Reading a Minibinder Interface on a Four-Helix Bundle

The target is a four-helix bundle protein from Bacteroidota, possibly one domain of a larger chain.

Target sequence: MRDPNQFSFKNLIVWQKAMEFVSLSFDITENIAGHFRIKEQLESASASIAQNIAEGEGRISMKENIQYLYFARGSLYEAITLLIVLHRKGFITEEQLAKQENIGLEIVKMINQLVKRKKDQLGGK

Its binding site is a mostly helical surface, where a 64-residue minibinder lays down two helices of its own.

Starting binder: MSEKELKELVKEFFEAVKKSAKAVEKEFDNNDDDDDEEKIISLLEKNKEKYNKDFDDAISKILS

Predicted complex (target, then binder):
Amino acid sequence: MRDPNQFSFKNLIVWQKAMEFVSLSFDITENIAGHFRIKEQLESASASIAQNIAEGEGRISMKENIQYLYFARGSLYEAITLLIVLHRKGFITEEQLAKQENIGLEIVKMINQLVKRKKDQLGGK
Amino acid sequence: MSEKELKELVKEFFEAVKKSAKAVEKEFDNNDDDDDEEKIISLLEKNKEKYNKDFDDAISKILS
Repeated sequence: MRDPNQFSFKNLIVWQKAMEFVSLSFDITENIAGHFRIKEQLESASASIAQNIAEGEGRISMKENIQYLYFARGSLYEAITLLIVLHRKGFITEEQLAKQENIGLEIVKMINQLVKRKKDQLGGK
Repeated sequence: MSEKELKELVKEFFEAVKKSAKAVEKEFDNNDDDDDEEKIISLLEKNKEKYNKDFDDAISKILS
């Protein structure tokens, strides 16, 4: 049974995974000295994943919903790119990177599945 | 879209991310001051814009 006080996007597993990704990103940046601009970008890109999913769910237009899912995917691309670079530079561990990549894998799978279902609905199939 | 096509799109996503990370890391290695981070962010945004354009093209072909 769903919580009656919860917005519809909060019931989406993809949004819940995006919020987990955000939490882990902030844990990471909290423990890196310096590099404030890169850290800010990682935090912003991470938060944008969840924000874009939520924004898309609030749209009446299914085409707009799909566009926001594309924005979320782009934000995920950006966040994981930065995480790989931070790992290569020695700022985070392989374990930290792998955990974020695994969650990112789940998010991109779910986004792709959602886009497909919504495009099928637009096509009347 | 088949399950195979969805898996291919995931593979393409991570291949694009790894390519972007190599380019960004090289820029990071070549610079040692605070201006380096703005150049790094600028390169990342350029890579993201290209990725989004290429993905739109690929999705249109697969789902058309």

The site runs from the target's His35, Arg37 and Ile38, across Tyr77, Ile80 and Val85, to Val108 and Lys116. Every structure and binding effect here, however plausible, is computed rather than measured. Each candidate is built from, and compared with, the best binder so far, called the parent.

1. Problem: I'm tempted to drop the candidate with lysine in place of Leu6 and arginine in place of Tyr51. Would that mean missing a better binder? Solution: No, predicted binding collapses, and no reliable pose emerges. In the parent, Leu6 rests against the target's Asn112 and Gln113, and Tyr51 against its Arg73 and Tyr77. Both substitutions bring positive charge near basic target residues, so either could be responsible.

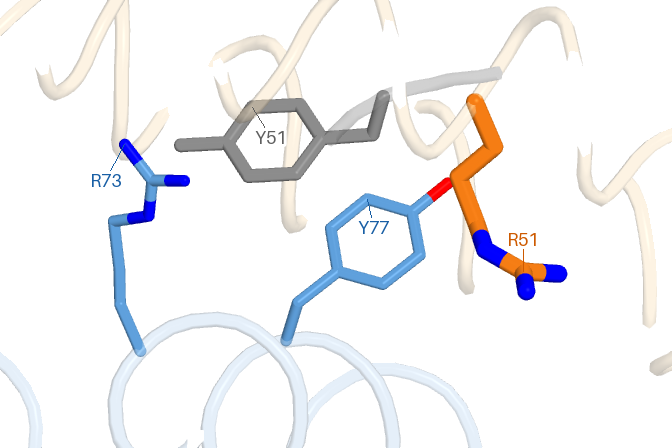
Arginine (orange) in place of Tyr51 (gray), overlaid on the parent's pose, with the target's Arg73 and Tyr77 in blue. Each close-up shows one of several predicted models, with close polar atoms joined by dashes; the discussion ignores those that don't recur across predictions.

2. Problem: Does lysine in place of Val17, with tyrosine in place of Phe28, gain or lose affinity? Solution: It loses heavily in the prediction, leaving the pose uncertain. Val17 sits on the target's Tyr77 and Ile80, and Phe28 on its His35, Val85 and Lys89. Burying lysine in a nonpolar patch is probably costly, though tyrosine may contribute.

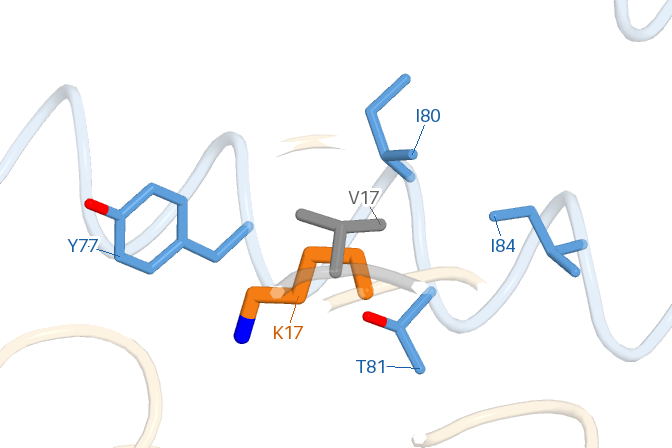
Lysine in place of Val17, near the target's Tyr77, Ile80, Thr81 and Ile84.

3. Problem: Is leucine in place of Phe55 a gain-of-affinity substitution? Solution: No, computed affinity falls sharply. Phenylalanine on the binder's second helix touches the target's Tyr70 and Arg73, while leucine reaches only Arg73. A broad aromatic ring seems to suit this surface better.

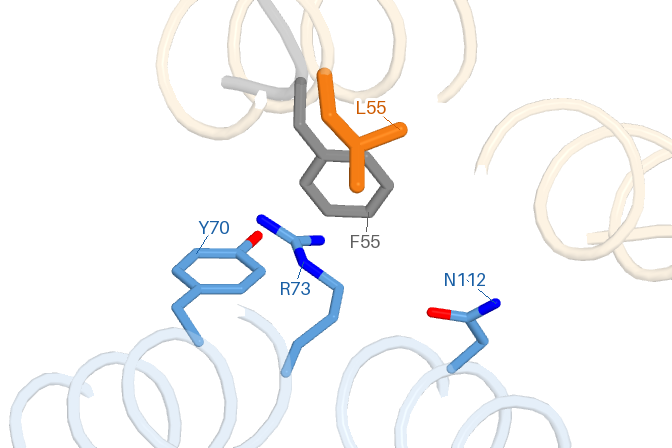
Leucine in place of Phe55, with the target's Tyr70, Arg73 and Asn112.

4. Problem: A candidate with glutamate in place of both Asp29 and Asn47 binds about as well as the parent. True or false? Solution: False; it is predicted to bind far worse. The longer Glu29 loses the salt bridge to the target's Lys89. Glu47 trades packing against the target's Tyr77 for a backbone hydrogen bond. Either change could matter.

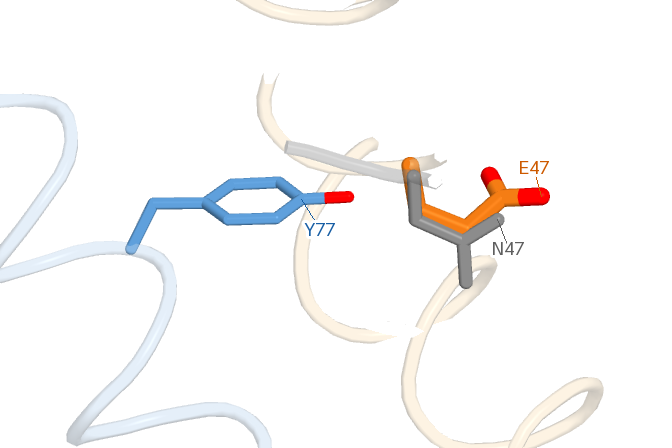
Glutamate in place of Asn47, beside the target's Tyr77.

5. Problem: Would skipping tryptophan in place of Phe28 mean missing a better binder? Solution: Yes, keep it; predicted binding improves, and this becomes the parent. Near the end of the first helix, Phe28 touches the target's His35, Val85 and Lys89. Tryptophan keeps Val85 and Lys89 and extends to Leu86 and Phe91, apparently filling a hydrophobic pocket more completely.

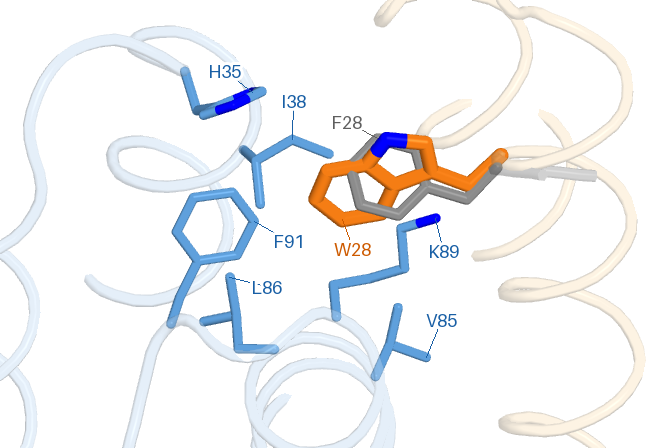
Tryptophan in place of Phe28, among the target's His35, Ile38, Val85, Leu86, Lys89 and Phe91.

6. Problem: Does leucine in place of Lys48, with alanine in place of Ile59, gain or lose affinity? Solution: It gains predicted affinity, and both substitutions carry forward. Leu48 preserves packing on the target's Gly74, Tyr77 and Glu78 but gives up the Glu78 salt bridge. Ala59 loses touch with the target's Tyr70, while the binder's Trp28 picks up the target's Ile38. An uncharged residue 48 may be easier to bury, but neither substitution can claim the credit alone.

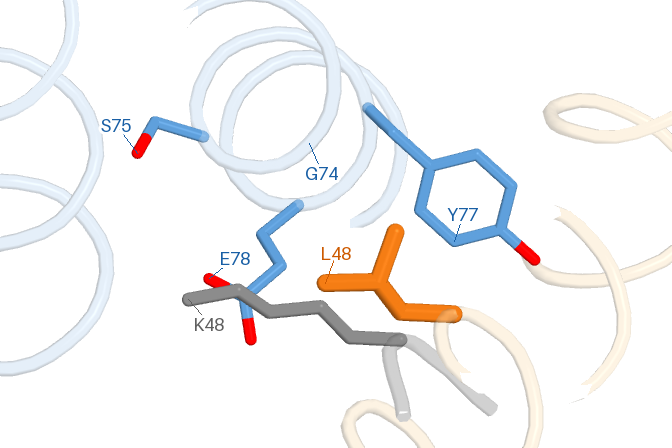
Leucine in place of Lys48, with the target's Gly74, Ser75, Tyr77 and Glu78.

7. Problem: Does phenylalanine in place of Trp28, with leucine in place of Phe55, raise affinity? Solution: No, modelled affinity drops steeply. The smaller ring at 28 loses the target's Ile38, Leu86 and Phe91, while Leu55 still meets the target's Arg73. The result agrees with the earlier single substitutions at both positions.

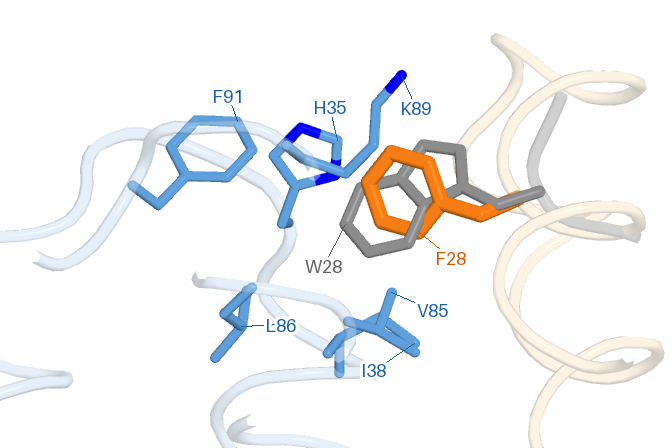
Phenylalanine in place of Trp28, among the target's His35, Ile38, Val85, Leu86, Lys89 and Phe91.

8. Problem: Isoleucine in place of Phe13, with aspartate in place of Glu38, leaves binding about equal. True or false? Solution: False; predicted binding is much weaker, with no dependable pose. Phe13 normally nestles among the target's Arg73, Leu76, Tyr77 and Val108, and Glu38 pairs with the target's Arg37. Losing so well surrounded a ring is a plausible cause, though it is not tested alone.

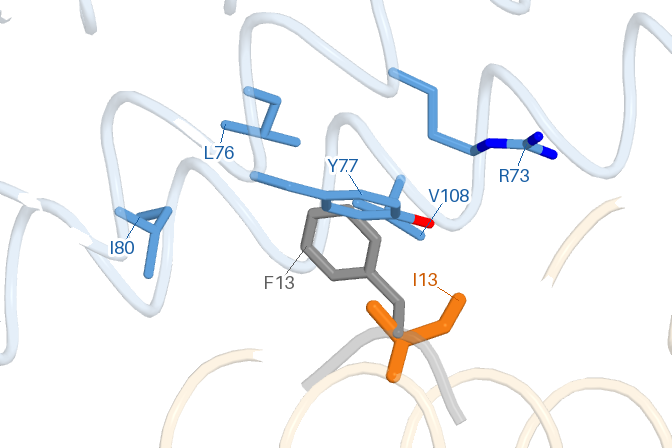
Isoleucine in place of Phe13, with the target's Arg73, Leu76, Tyr77, Ile80 and Val108.

9. Problem: Would dropping the candidate with leucine in place of both Val17 and Phe55 cost us a better binder? Solution: No, drop it; predicted binding declines. Leu17 keeps the target's Tyr77 and Ile80 but loses Thr81, and Leu55 shifts from the target's Arg73 to Tyr77. The binder's Met1 and Leu6 also lose contacts, suggesting that it sits differently.

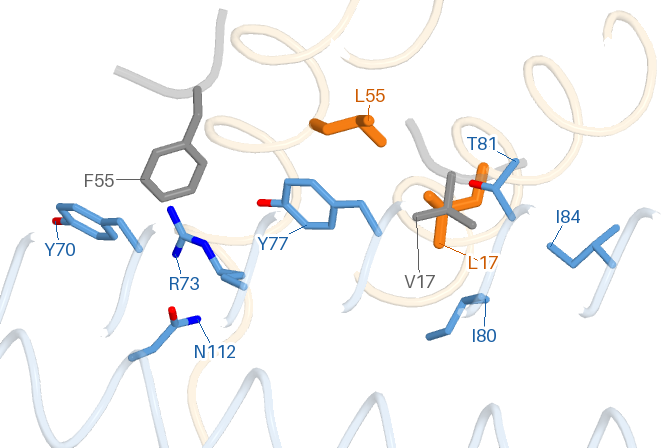
Leucine in place of Val17 and Phe55, with target residues including Arg73, Tyr77, Ile80 and Thr81.

10. Problem: Does valine in place of Ser20, with aspartate in place of Glu38, gain or lose affinity? Solution: It loses a great deal of predicted affinity. Valine touches the target's Tyr77 and Thr81 but cannot make serine's hydrogen bond to Tyr77, and the binder's Asn47 lets go of that tyrosine too. Asp38 keeps the salt bridge to the target's Arg37, so suspicion falls mainly on valine.

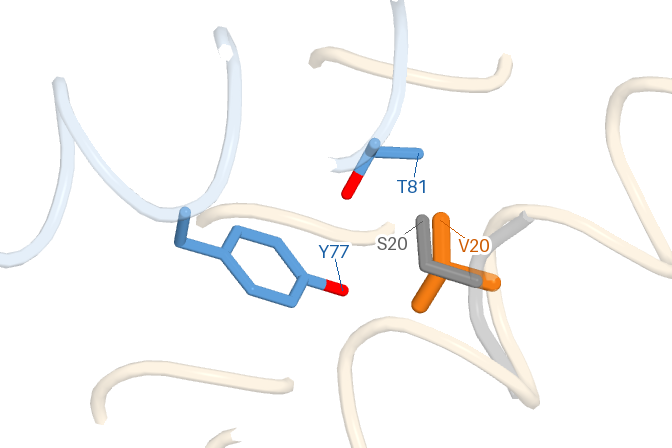
Valine in place of Ser20, beside the target's Tyr77 and Thr81.

11. Problem: Does aspartate in place of Glu38, with leucine in place of Ile41, improve affinity? Solution: No, computed affinity is essentially unchanged, so the parent stays. Asp38 still pairs with the target's Arg37, and Leu41 keeps the target's Arg37 and Gln41 while losing Ile38. Aspartate's tolerance here points toward its partner substitutions as the trouble in candidates 8 and 10.

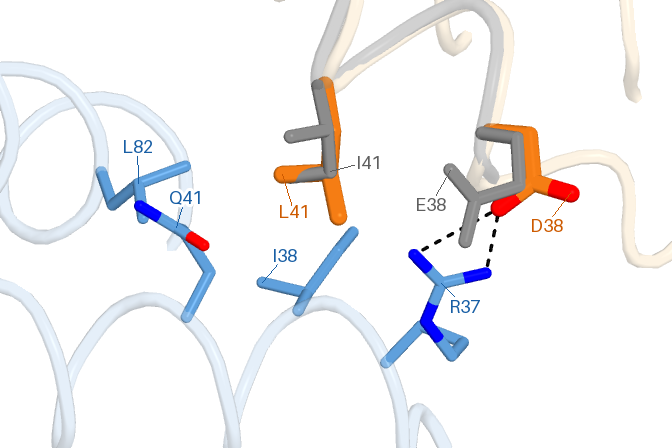
Leucine in place of Ile41 and aspartate in place of Glu38, with the target's Arg37, Ile38, Gln41 and Leu82.

12. Problem: Valine in place of Leu9, with arginine in place of Glu37, binds about like the parent. True or false? Solution: False; it is predicted to bind far worse and finds no convincing pose. Leu9 leans on the target's Asn112. Glu37 hydrogen-bonds to the target's His35 and the backbone of its Arg37 and Ile38. Arginine cannot accept such bonds and may repel Arg37, although the shorter valine could also hurt.

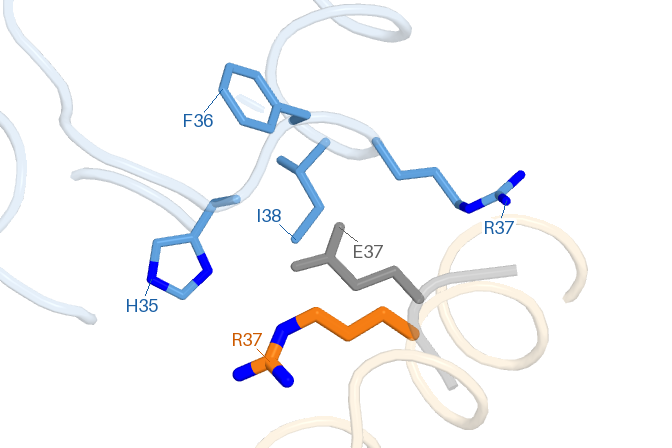
Arginine in place of Glu37, near the target's His35, Phe36, Arg37 and Ile38.

13. Problem: Would I miss a better binder by passing over serine in place of Glu45 with asparagine in place of Leu48? Solution: No, predicted binding is about the same, and the parent stands. Ser45 removes a negative charge near the target's Glu78 and only grazes that residue. Asn48 retains leucine's packing and adds hydrogen bonds to the target's Glu78 and Gly74 backbone, which may offset the cost of burying a polar group.

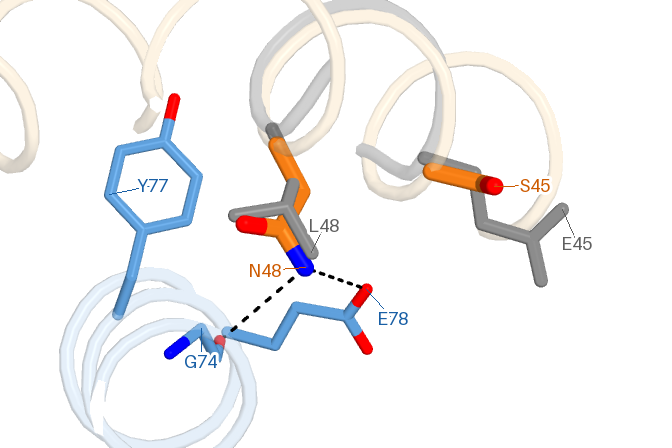
Asparagine in place of Leu48 and serine in place of Glu45, with the target's Gly74, Tyr77 and Glu78.

14. Problem: Does arginine in place of Val17 gain or lose affinity? Solution: It loses badly in the model. Arginine still touches the target's Tyr77 and Ile80 but not Thr81, and the binder's Met1, Leu6 and Leu9 shed contacts. Together with the lysine and leucine candidates, this suggests room for only a compact nonpolar side chain.

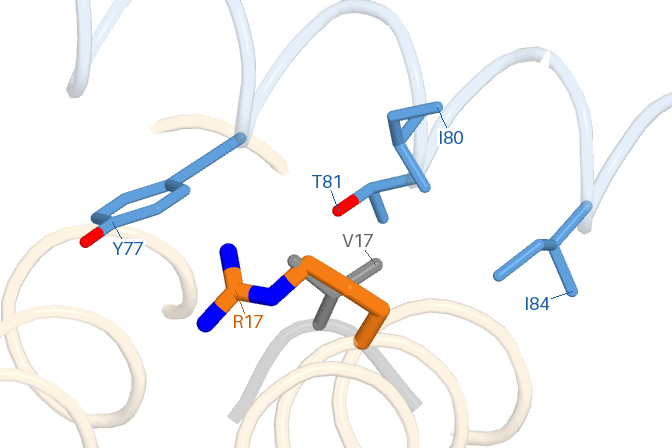
Arginine in place of Val17, near the target's Tyr77, Ile80, Thr81 and Ile84.

15. Problem: Is tryptophan in place of Ile40, with leucine in place of Asn47, a gain in affinity? Solution: No, expected affinity is greatly reduced. Ile40 touches the target's Ile38 and Asn47 its Tyr77, but neither replacement holds a stable contact. The binder's Trp28 also loses the target's His35, Leu86 and Phe91, perhaps because the added bulk displaces it.

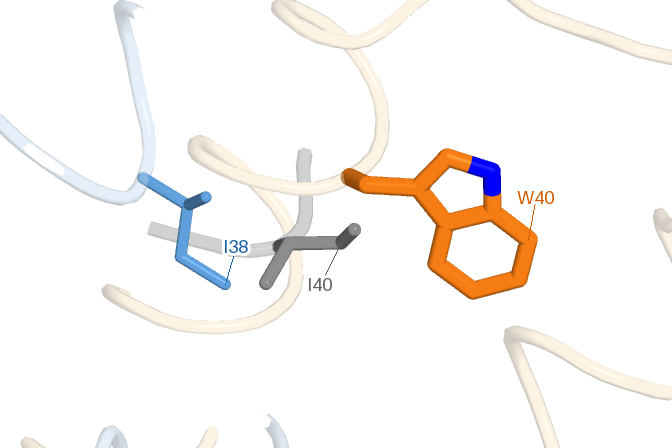
Tryptophan in place of Ile40, with the target's Ile38.

16. Problem: Methionine in place of both Ser20 and Glu37 leaves binding about equal. True or false? Solution: False; predicted binding is far poorer. Met20 lies against the target's Tyr77 and Thr81, and Met37 against its Arg37 and Ile38, but the original hydrogen bonds vanish at both positions. Nonpolar contact seems an inadequate replacement at one or both.

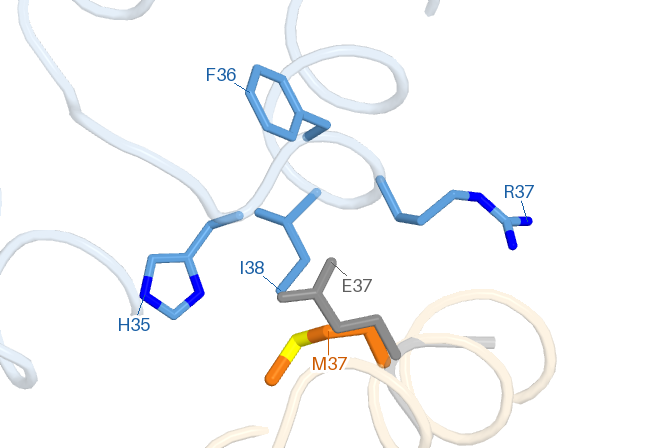
Methionine in place of Glu37, near the target's His35, Phe36, Arg37 and Ile38.

17. Problem: I'm tempted to drop methionine in place of Ile41. Would I miss a better binder? Solution: No, it is predicted to bind about equally, so the parent remains. Like isoleucine, methionine touches the target's Arg37, Ile38 and Gln41, suggesting that this spot accepts several nonpolar shapes.

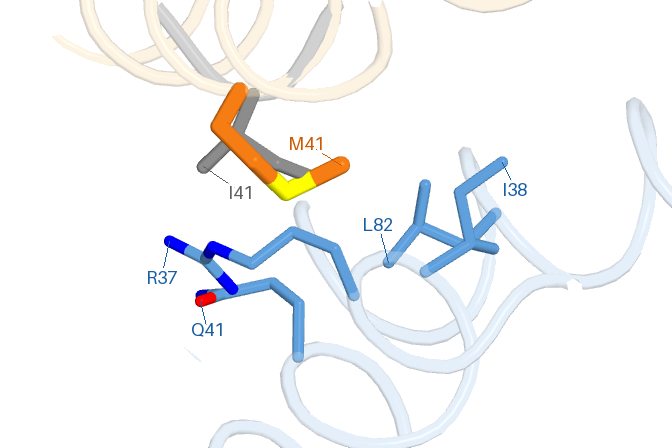
Methionine in place of Ile41, with the target's Arg37, Ile38, Gln41 and Leu82.

The best design overall is candidate 6, carrying tryptophan in place of Phe28, leucine in place of Lys48 and alanine in place of Ile59. It is predicted to bind far better than the start, with a confidently modelled interface.

Final binder: MSEKELKELVKEFFEAVKKSAKAVEKEWDNNDDDDDEEKIISLLEKNLEKYNKDFDDAASKILS

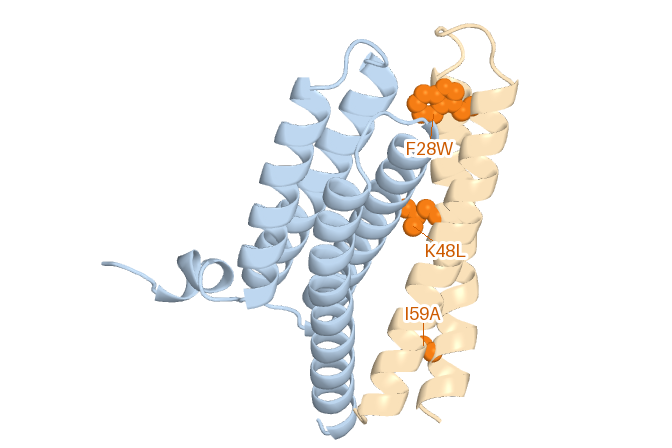
The final complex, with the target pale blue, the binder pale orange and side chains that differ from the start as orange spheres.

What does this target want? The predictions favor tryptophan at binder position 28, against the target's Val85, Leu86 and Phe91, compact valine at 17, over its Tyr77 and Ile80, and phenylalanine at 55, beside its Arg73. Paired substitutions suggest, less directly, keeping the binder's aromatic Phe13 and Tyr51 and its hydrogen-bonding Ser20, Glu37 and Asn47.

There is more freedom at binder position 38, with either acid, at 41, with isoleucine, leucine or methionine, and at 48, with leucine or, alongside Ser45, asparagine. The predictions argue against positive charge at 17 or near the target's arginines, shrinking the aromatic anchors, and trading hydrogen bonds for nonpolar bulk.